Side-chain changes in a minibinder against quinol monooxygenase YgiN

The target is quinol monooxygenase YgiN from Rhodobacterales.

Target sequence: MLIVTGIVEVNPDNLGPARAAAIKMMEETRKEAGCQVYEFSQLVEAPHRFRVYEEWDDAAALQAHGQTAHMAAFREALEDIGVISRAIEAIESGARKPL

Starting binder sequence: NSPTSPFTKLFAAAIWTDLIFDKAYIPIEERLNRIVDLRNEHPEELGEDEFEELLLEILEEILEKAEERGESEDYLRNVRRYIRELREEIRRKR

Co-folded model of the target and the binder:
């Protein structure tokens, strides 16, 4: 199972559009086969910094995610919103146990 | 039909997730998608070692473009780290 997480920093003048784009992206991505979790959260100390947290069954599911129409739309929205910086990583998870 | 190693899959996934945030990288993303599709669908035509070399070329392309665009030093450092890590993996496997 793959975990994808990181911080995307957007133009702080465009938070409304950024939240709208993130909501639509979450709604569509959650319908994809192999998507277990897809979430955007704003940092409480810096609301223009969004943490993405994703869980994917495997790399094939993640690759298919990138070829979706909603991904193309999200990318266009991000160009208009403005991305200042990004730092995203993928993590291969071991066994999981609830606490 | 030889599966791609977990390390190489993780690397491709990390590279790909970074590219999706900026449409300036769409041509590079399209190339990455083509080599990943080829590796997955026709592994007899593109072996693991060849796939890793193509991923390295993709990373070097990303770095060149990122430098031209004046991306942040944090971003450039991260791309350089990926290049270093993949080169080490390739040498280890030879």
């Amino acid at each position: 199972m793959l975990i994808v997480t990181g911080i995307v920093e957007v133009n702080p003048d465009n938070l409304g559009p950024a939240r709208a784009a993130a909501i639509k992206m979450m709604e569509e991505t959650r319908k994809e086969a192999g998507c277990q979790v897809y979430e955007f959260s704003q940092l409480v100390e810096a609301p223009h910094r969004f943490r993405v947290y994703e869980e994917w069954d495997d790399a094939a599911a993640l690759q298919a995610h990138g070829q979706t129409a909603h991904m193309a739309a999200f990318r266009e929205a991000l160009e208009d919103i403005g991305v200042i910086s990004r730092a995203i990583e993928a993590i291969e998870s071991g066994a999981r146990k609830p606490l | 039909n030889s599966p791609t190693s977990p390390f190489t899959k993780l690397f491709a996934a990390a590279i790909w997730t970074d590219l999706i945030f900026d449409k300036a990288y769409i041509p590079i993303e399209e190339r990455l998608n083509r080599i990943v599709d080829l590796r997955n669908e026709h592994p007899e035509e593109l072996g693991e070692d060849e796939f890793e070399e193509l991923l390295l070329e993709i990373l070097e392309e990303i770095l060149e473009k990122a430098e031209e665009r004046g991306e942040s030093e944090d971003y450039l450092r991260n791309v350089r780290r990926y290049i270093r890590e993949l080169r080490e993996e390739i040498r280890r496997k030879r």

All structures and binding effects described here are computed predictions, and none has been measured.

1. The first mutant carries W16F and E29D. In the starting binder, the first incumbent, Trp16 of helix 1 rests against target His65 and Gly66, and Glu29 of helix 2 forms a salt bridge with target Arg75. The pair leaves the binder's predicted hold on the target far looser and is dropped. No reliable complex emerges. The shorter aspartate may struggle to reach the arginine, but the two effects cannot be separated.

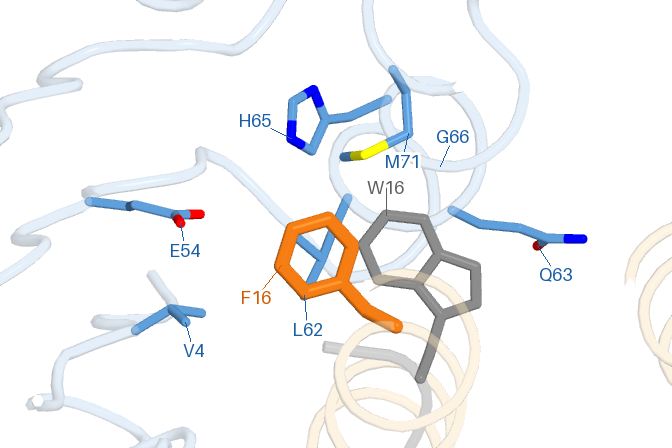
W16F, with the old side chain gray, the new one orange, and target residues including Leu62, His65 and Gly66 blue. The close-ups each come from a single predicted structure, whose polar contacts are dashed; the description keeps to bonds found in a majority of the models.

2. L10K, E29D and E71Q alter binder Leu10, which lies on target strand residues Ala90 to Glu92, and Glu29 and Glu71, which pair with target Arg75 and Arg86 respectively. The changes severely compromise predicted affinity, and the incumbent stays. The binder cannot be placed with confidence, possibly because a nonpolar contact and the charge pairing suffer together.

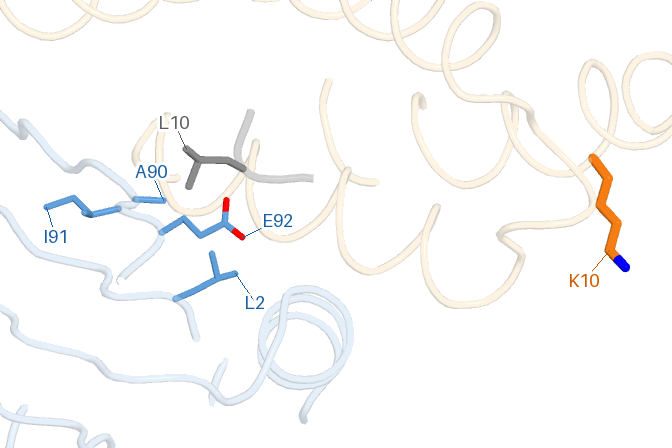
L10K laid onto the earlier design's pose, beside target Leu2, Ala90, Ile91 and Glu92.

3. K9T, I20M and I26V replace binder Lys9, which touches target Ala59; loop residue Ile20, which touches target Met71 and makes a backbone hydrogen bond to Arg75; and Ile26, which leans on that arginine. When introduced together, they improve predicted binding, and this mutant becomes the incumbent. Met20 keeps the old contacts and adds target Leu62, His65 and Gly66, while Val26 stays on the arginine and Thr9 only grazes the alanine. The longer, flexible methionine may fill the surface better, although its contribution is not isolated.

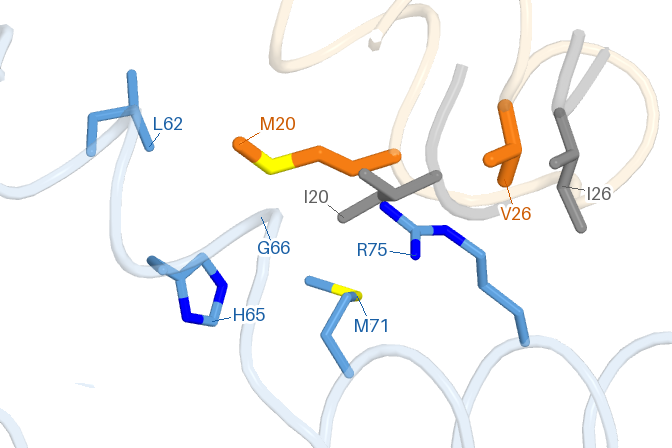
I20M and I26V with target Leu62, His65, Gly66, Met71 and Arg75.

4. D22R, K23Y and N33S affect binder Asp22, at the fringe of target Arg75 and Arg86; Lys23, salt-bridged to target Glu76 and Glu79; and Asn33, hydrogen-bonded to target Gln63. Versus the incumbent, this mutant is predicted to be much the weaker binder and is discarded. Its pose is uncertain. Adding positive charge near arginines while removing it near glutamates plausibly spoils the electrostatic match.

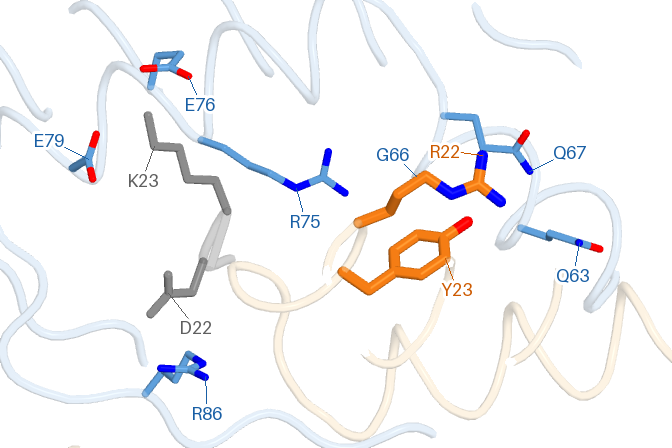
D22R and K23Y laid onto the earlier design's pose, near target Arg75, Glu76, Glu79 and Arg86.

5. D18L and L38K replace binder Asp18 in helix 1, which makes a backbone hydrogen bond to target Arg86, and Leu38 in helix 2, which has no lasting target contact. The pair leaves the modelled hold far tighter and is carried forward. Leu18 retains the backbone bond, and Lys38 remains off the interface. Binder Trp16 gains target Leu62, and Thr17 gains packing and a hydrogen bond with target Ile88, while Met20 gives up target Leu62, His65 and Gly66. Helix 1 may settle better against the target strand, but the changed residues' own contacts do not explain the gain.

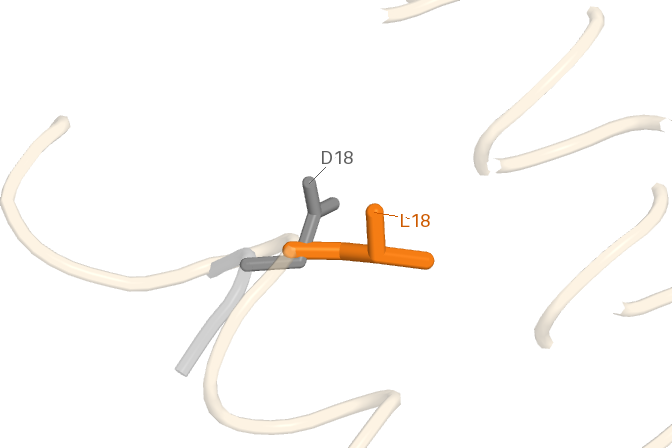
D18L, with no target residue near enough to be drawn.

6. P6K, F21E and D22Y alter binder Pro6, which skims target Glu92; Phe21, seated among target Val8, Met71, Phe74, Leu78 and Ile88; and Asp22, now paired with target Arg86. The changes compromise predicted affinity and are not kept. Glu21 forms a salt bridge with the arginine but approaches target Glu54, and Tyr22 touches the arginine without pairing charges. A carboxylate probably suits this largely nonpolar pocket poorly, especially near another acid.

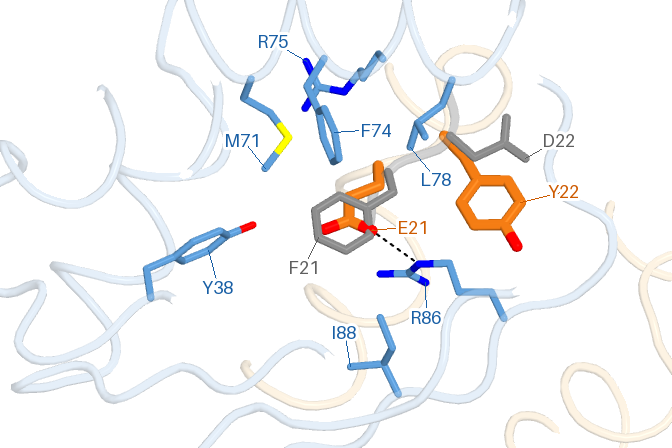
F21E and D22Y with target residues including Met71, Phe74, Leu78 and Arg86.

7. A13S, F21K and E29K replace binder Ala13, marginally touching target Leu2, Leu62 and Ala90; the pocket residue Phe21; and Glu29, the partner of target Arg75. When introduced into this binder, they greatly impair predicted binding, so the incumbent stands. No dependable pose results. Likely costs are a charge in the hydrophobic pocket and repulsion between binder Lys29 and the arginine.

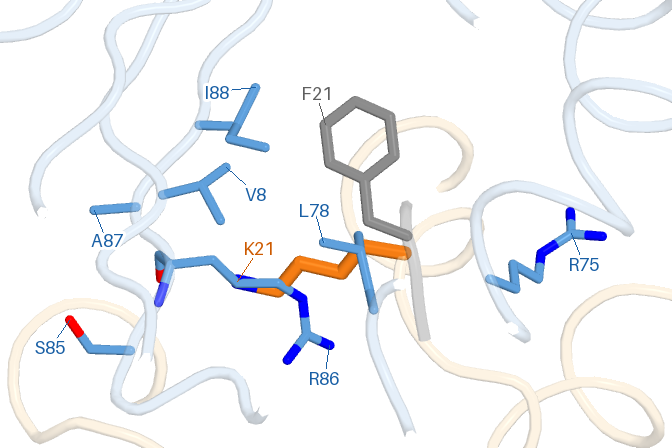
F21K laid onto the earlier design's pose, near target Val8, Leu78, Arg86 and Ile88.

8. E71R and Y75K change binder loop residue Glu71, salt-bridged to target Arg86, and Tyr75 of helix 4, which lies against the same arginine and hydrogen-bonds to it. This mutant is expected to bind far more weakly than the incumbent and is set aside. Neither new side chain keeps a stable target contact, and binder Leu18 loses its backbone bond. The arginine presumably disfavors cationic neighbors.

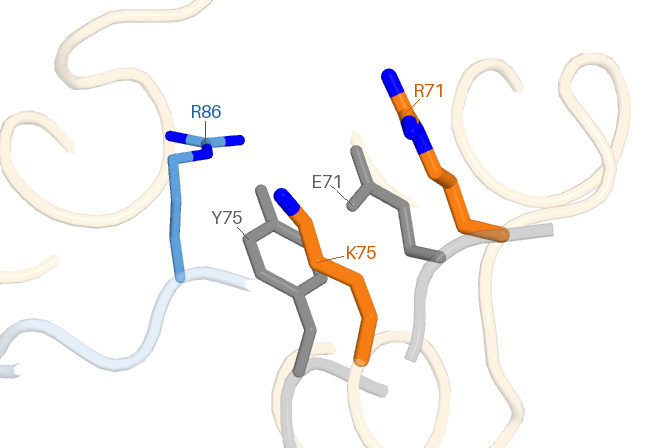
E71R and Y75K with target Arg86.

9. A13G, K23L and V36F affect binder Ala13, lightly touching target Leu2, Leu62 and Ala90; Lys23, paired with target Glu76 and Glu79; and Val36, just reaching target Gln63. They leave the predicted hold much looser and are rejected. Leu23 preserves the packing but cannot form salt bridges, while Phe36 spreads over target Ala59, Ala60 and Gln63. Lost charge pairing may outweigh the added surface, and glycine may also destabilize helix 1.

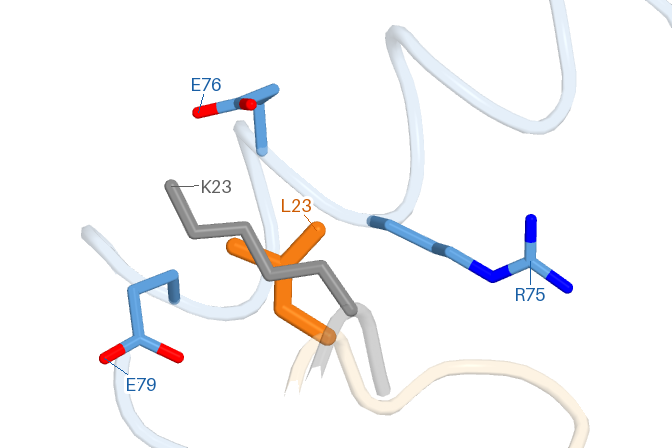
K23L with target Arg75, Glu76 and Glu79.

10. V26Y and Y75E replace binder Val26, resting on target Arg75, and Tyr75, packed and hydrogen-bonded against target Arg86. The changes sharply compromise computed affinity, and the incumbent remains. Tyr26 still meets its arginine and Glu75 gains a salt bridge to the other, but binder Leu10 and Thr17 lose target Ala90 and Ile88 respectively. A charge pair may be no substitute for aromatic packing, or the bulkier residue 26 may shift the binder.

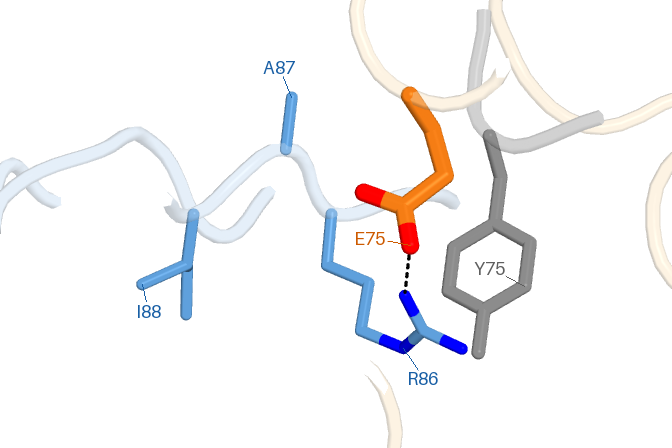
Y75E with target Arg86, Ala87 and Ile88.

11. F21V, Y25D and N33L alter binder Phe21 in the pocket, Tyr25 against target Arg86, and Asn33, hydrogen-bonded to target Gln63. When introduced together, they strongly impair predicted binding and are dropped. The complex has no well-defined arrangement. Valine is probably too small for the pocket, and leucine cannot replace the amide's hydrogen bond.

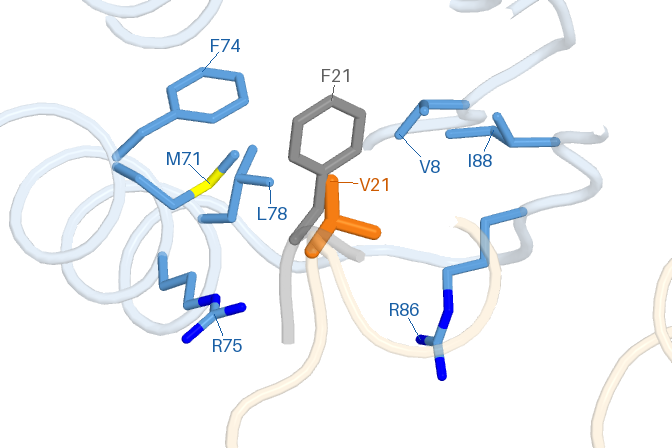
F21V with target residues including Val8, Met71, Phe74, Leu78 and Ile88.

12. M20Y, K23Y and Y25L replace binder Met20, now touching target Val4 and Ile88 with a backbone bond to Arg86; Lys23, paired with target Glu76 and Glu79; and Tyr25, against target Arg86. Versus the incumbent, this mutant is modelled as a far weaker binder and is not retained. Tyr20 hydrogen-bonds to target Glu54 and His65, but Tyr23 merely touches target Glu79 and Leu25 disengages. The new bonds apparently cannot offset the lost salt bridges and arginine contacts.

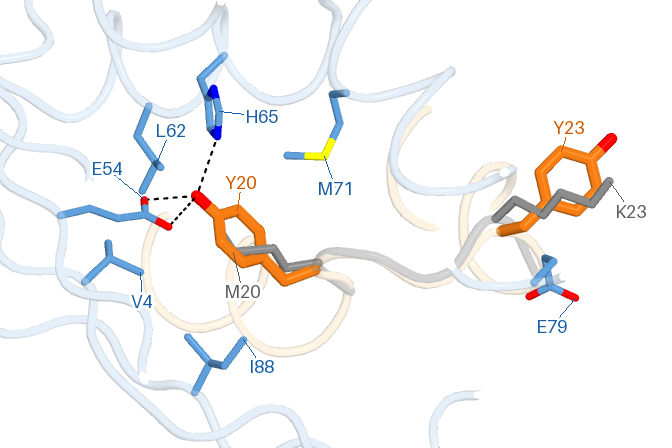
M20Y and K23Y with target residues including Val4, Glu54, His65 and Glu79.

13. E71W and Y82N change binder Glu71, the partner of target Arg86, and Tyr82 of helix 4, which brushes target Ile88 and Glu89. The pair leaves the predicted hold looser, and the incumbent stays. Trp71 covers target Val83, Ser85 and Arg86, Asn82 makes no persistent contact, and binder Lys23 loses its bridge to target Glu79. Broader packing seems not to repay the missing negative charge.

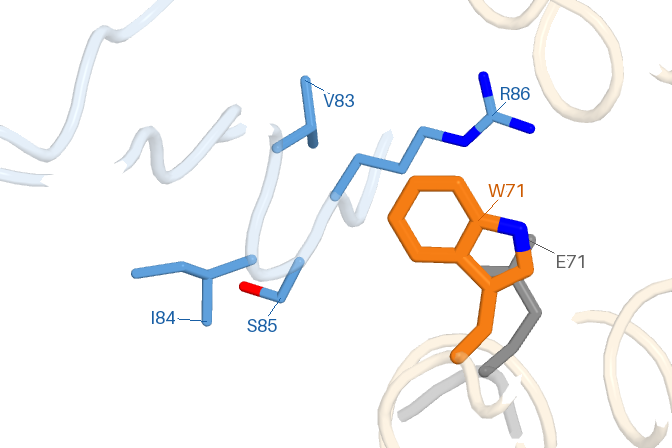
E71W with target Val83, Ile84, Ser85 and Arg86.

14. L18A, Y25W and E71Q all alter binder residues that meet target Arg86: Leu18 by a backbone bond, Tyr25 by packing and Glu71 by a salt bridge. The changes heavily compromise predicted affinity and are discarded. Ala18 and Trp25 lose steady contact, and Gln71 scarcely reaches the arginine. Dismantling this cluster is the likely cause, though no single change can be blamed.

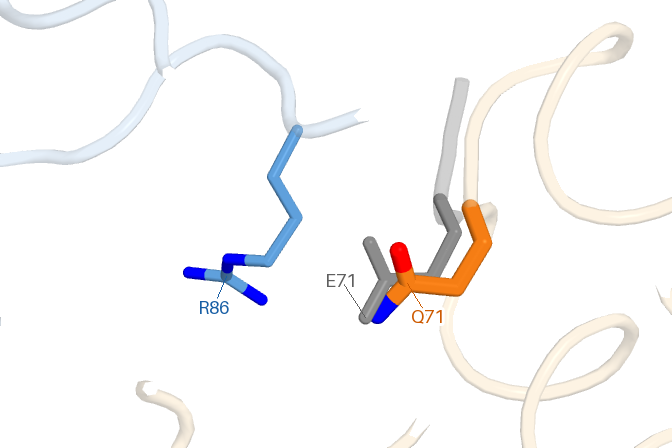
E71Q with target Arg86.

15. S2P, T17A and N78L replace binder Ser2 and Asn78, neither in stable target contact, and Thr17, which touches target Val4 and Ile88 to Ala90 and hydrogen-bonds to the Ile88 backbone. When introduced into this binder, they improve predicted binding, giving a new incumbent. Ala17 lies on target Ile88 and Glu89 without the hydrogen bond, and binder Leu78 in helix 4 also meets target Glu89. Binder Phe21 now reaches target Phe40 and Val52, and Ala13 settles on target Leu2. The smaller residue 17 may allow closer seating, although the changes are not tested separately.

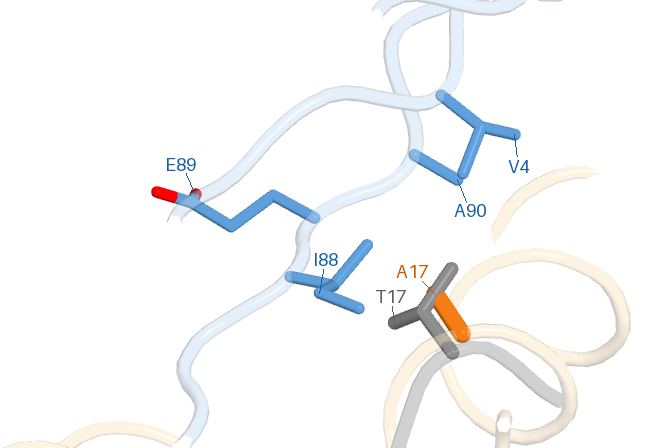
T17A with target Val4, Ile88, Glu89 and Ala90.

16. W16F, M20F and S72D affect binder Trp16, on target Ala59, Leu62 and Gln63; Met20, on target Val4 and Ile88; and Ser72, at the edge of target Ser85 and Arg86. This mutant is predicted to bind about as well as the incumbent, which stays. Phe16 retains only the glutamine, Phe20 moves to target Leu62, His65, Gly66 and Met71, and Asp72 hydrogen-bonds to the backbone of target Arg86. Gains there appear to balance losses along helix 1.

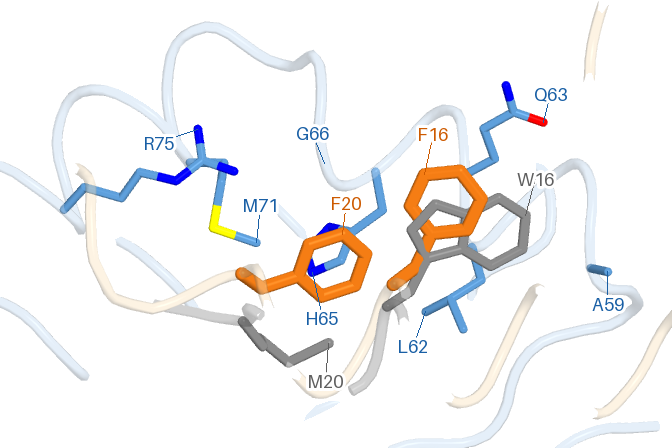
M20F and W16F with target residues including Leu62, Gln63, His65 and Met71.

17. F21W and L78R replace binder Phe21 in the pocket and binder Leu78 against target Glu89. The pair leaves the predicted hold much as it was and is not adopted. Trp21 touches the same pocket residues, and Arg78 hydrogen-bonds to the backbone of target Ile88, while some helix 2 contacts lapse. The pocket seems to accept a larger aromatic ring without clear benefit.

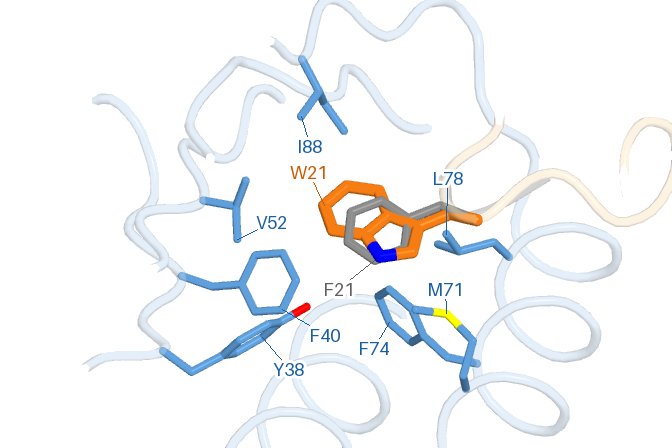
F21W with target residues including Phe40, Val52, Met71, Phe74 and Ile88.

18. V26D and N33T alter binder Val26, against target Arg75, and Asn33, hydrogen-bonded to target Gln63. The changes severely compromise modelled affinity and are dropped. Asp26 gains a salt bridge to the arginine, but Thr33 only skims target Gln63 and Gln67, and binder Trp16 loses target Ala59 and Leu62. The lost hydrogen bond and packing probably outweigh the new charge pair.

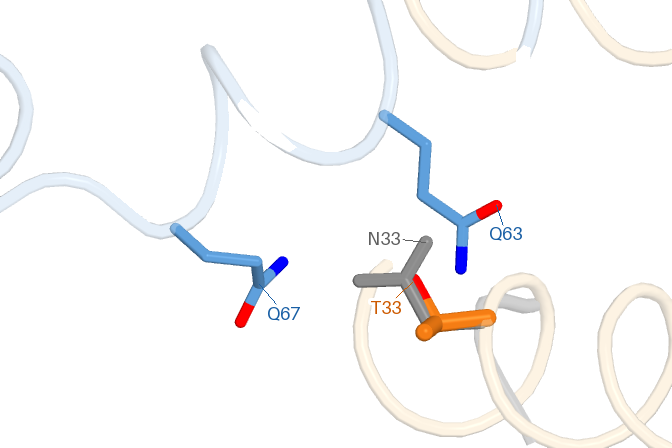
N33T with target Gln63 and Gln67.

19. L18K, M20A and R81M replace binder Leu18, backbone-bonded to target Arg86; Met20, bonded likewise and resting on target Val4 and Ile88; and Arg81, salt-bridged to target Glu89. When introduced together, they greatly impair predicted binding, and the incumbent stands. Lys18 and Ala20 make only glancing contacts, and Met81 makes none that lasts. A gap at position 20 and the missing salt bridge may both contribute.

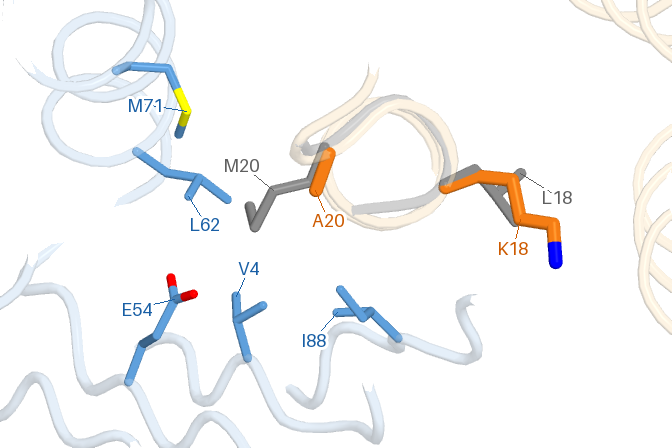
M20A and L18K with target Val4, Glu54, Leu62, Met71 and Ile88.

The best design overall is mutant 15, which carries S2P, K9T, T17A, D18L, I20M, I26V, L38K and N78L. It is predicted to bind far better than the starting design, with a confidently modelled interface.

Final binder sequence: NPPTSPFTTLFAAAIWALLMFDKAYVPIEERLNRIVDKRNEHPEELGEDEFEELLLEILEEILEKAEERGESEDYLRLVRRYIRELREEIRRKR

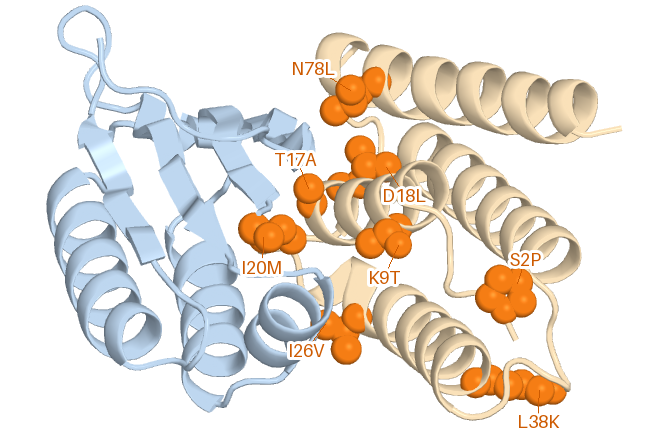
The final complex, with the target pale blue, the binder pale orange, and side chains that differ from the start as orange spheres.

Because every mutant combines changes, the preferences of single positions are inferences. The predictions favor a large aromatic residue at binder position 21, in the pocket formed by target Val8, Phe40, Val52, Met71, Phe74, Leu78 and Ile88, with methionine or phenylalanine beside it at position 20. Along helix 1 they favor nonpolar side chains: Leu10, small residues at 13 and 17 against the target strands, an aromatic ring at 16, and Leu18.

Around this core, the favored binder complements the target's polar groups. Binder Asp22, Glu71, Tyr25 and Tyr75 surround target Arg86, and binder Val26 and Glu29 meet target Arg75. Binder Lys23 pairs with target Glu76 and Glu79, binder Leu78 and Arg81 meet target Glu89, and binder Asn33 and Asp37 hydrogen-bond to target Gln63. The predictions disfavor charged or undersized residues in the hydrophobic core, positive charges in place of the arginines' partners, and the exchange of established salt bridges or the Asn33 hydrogen bond for nonpolar bulk.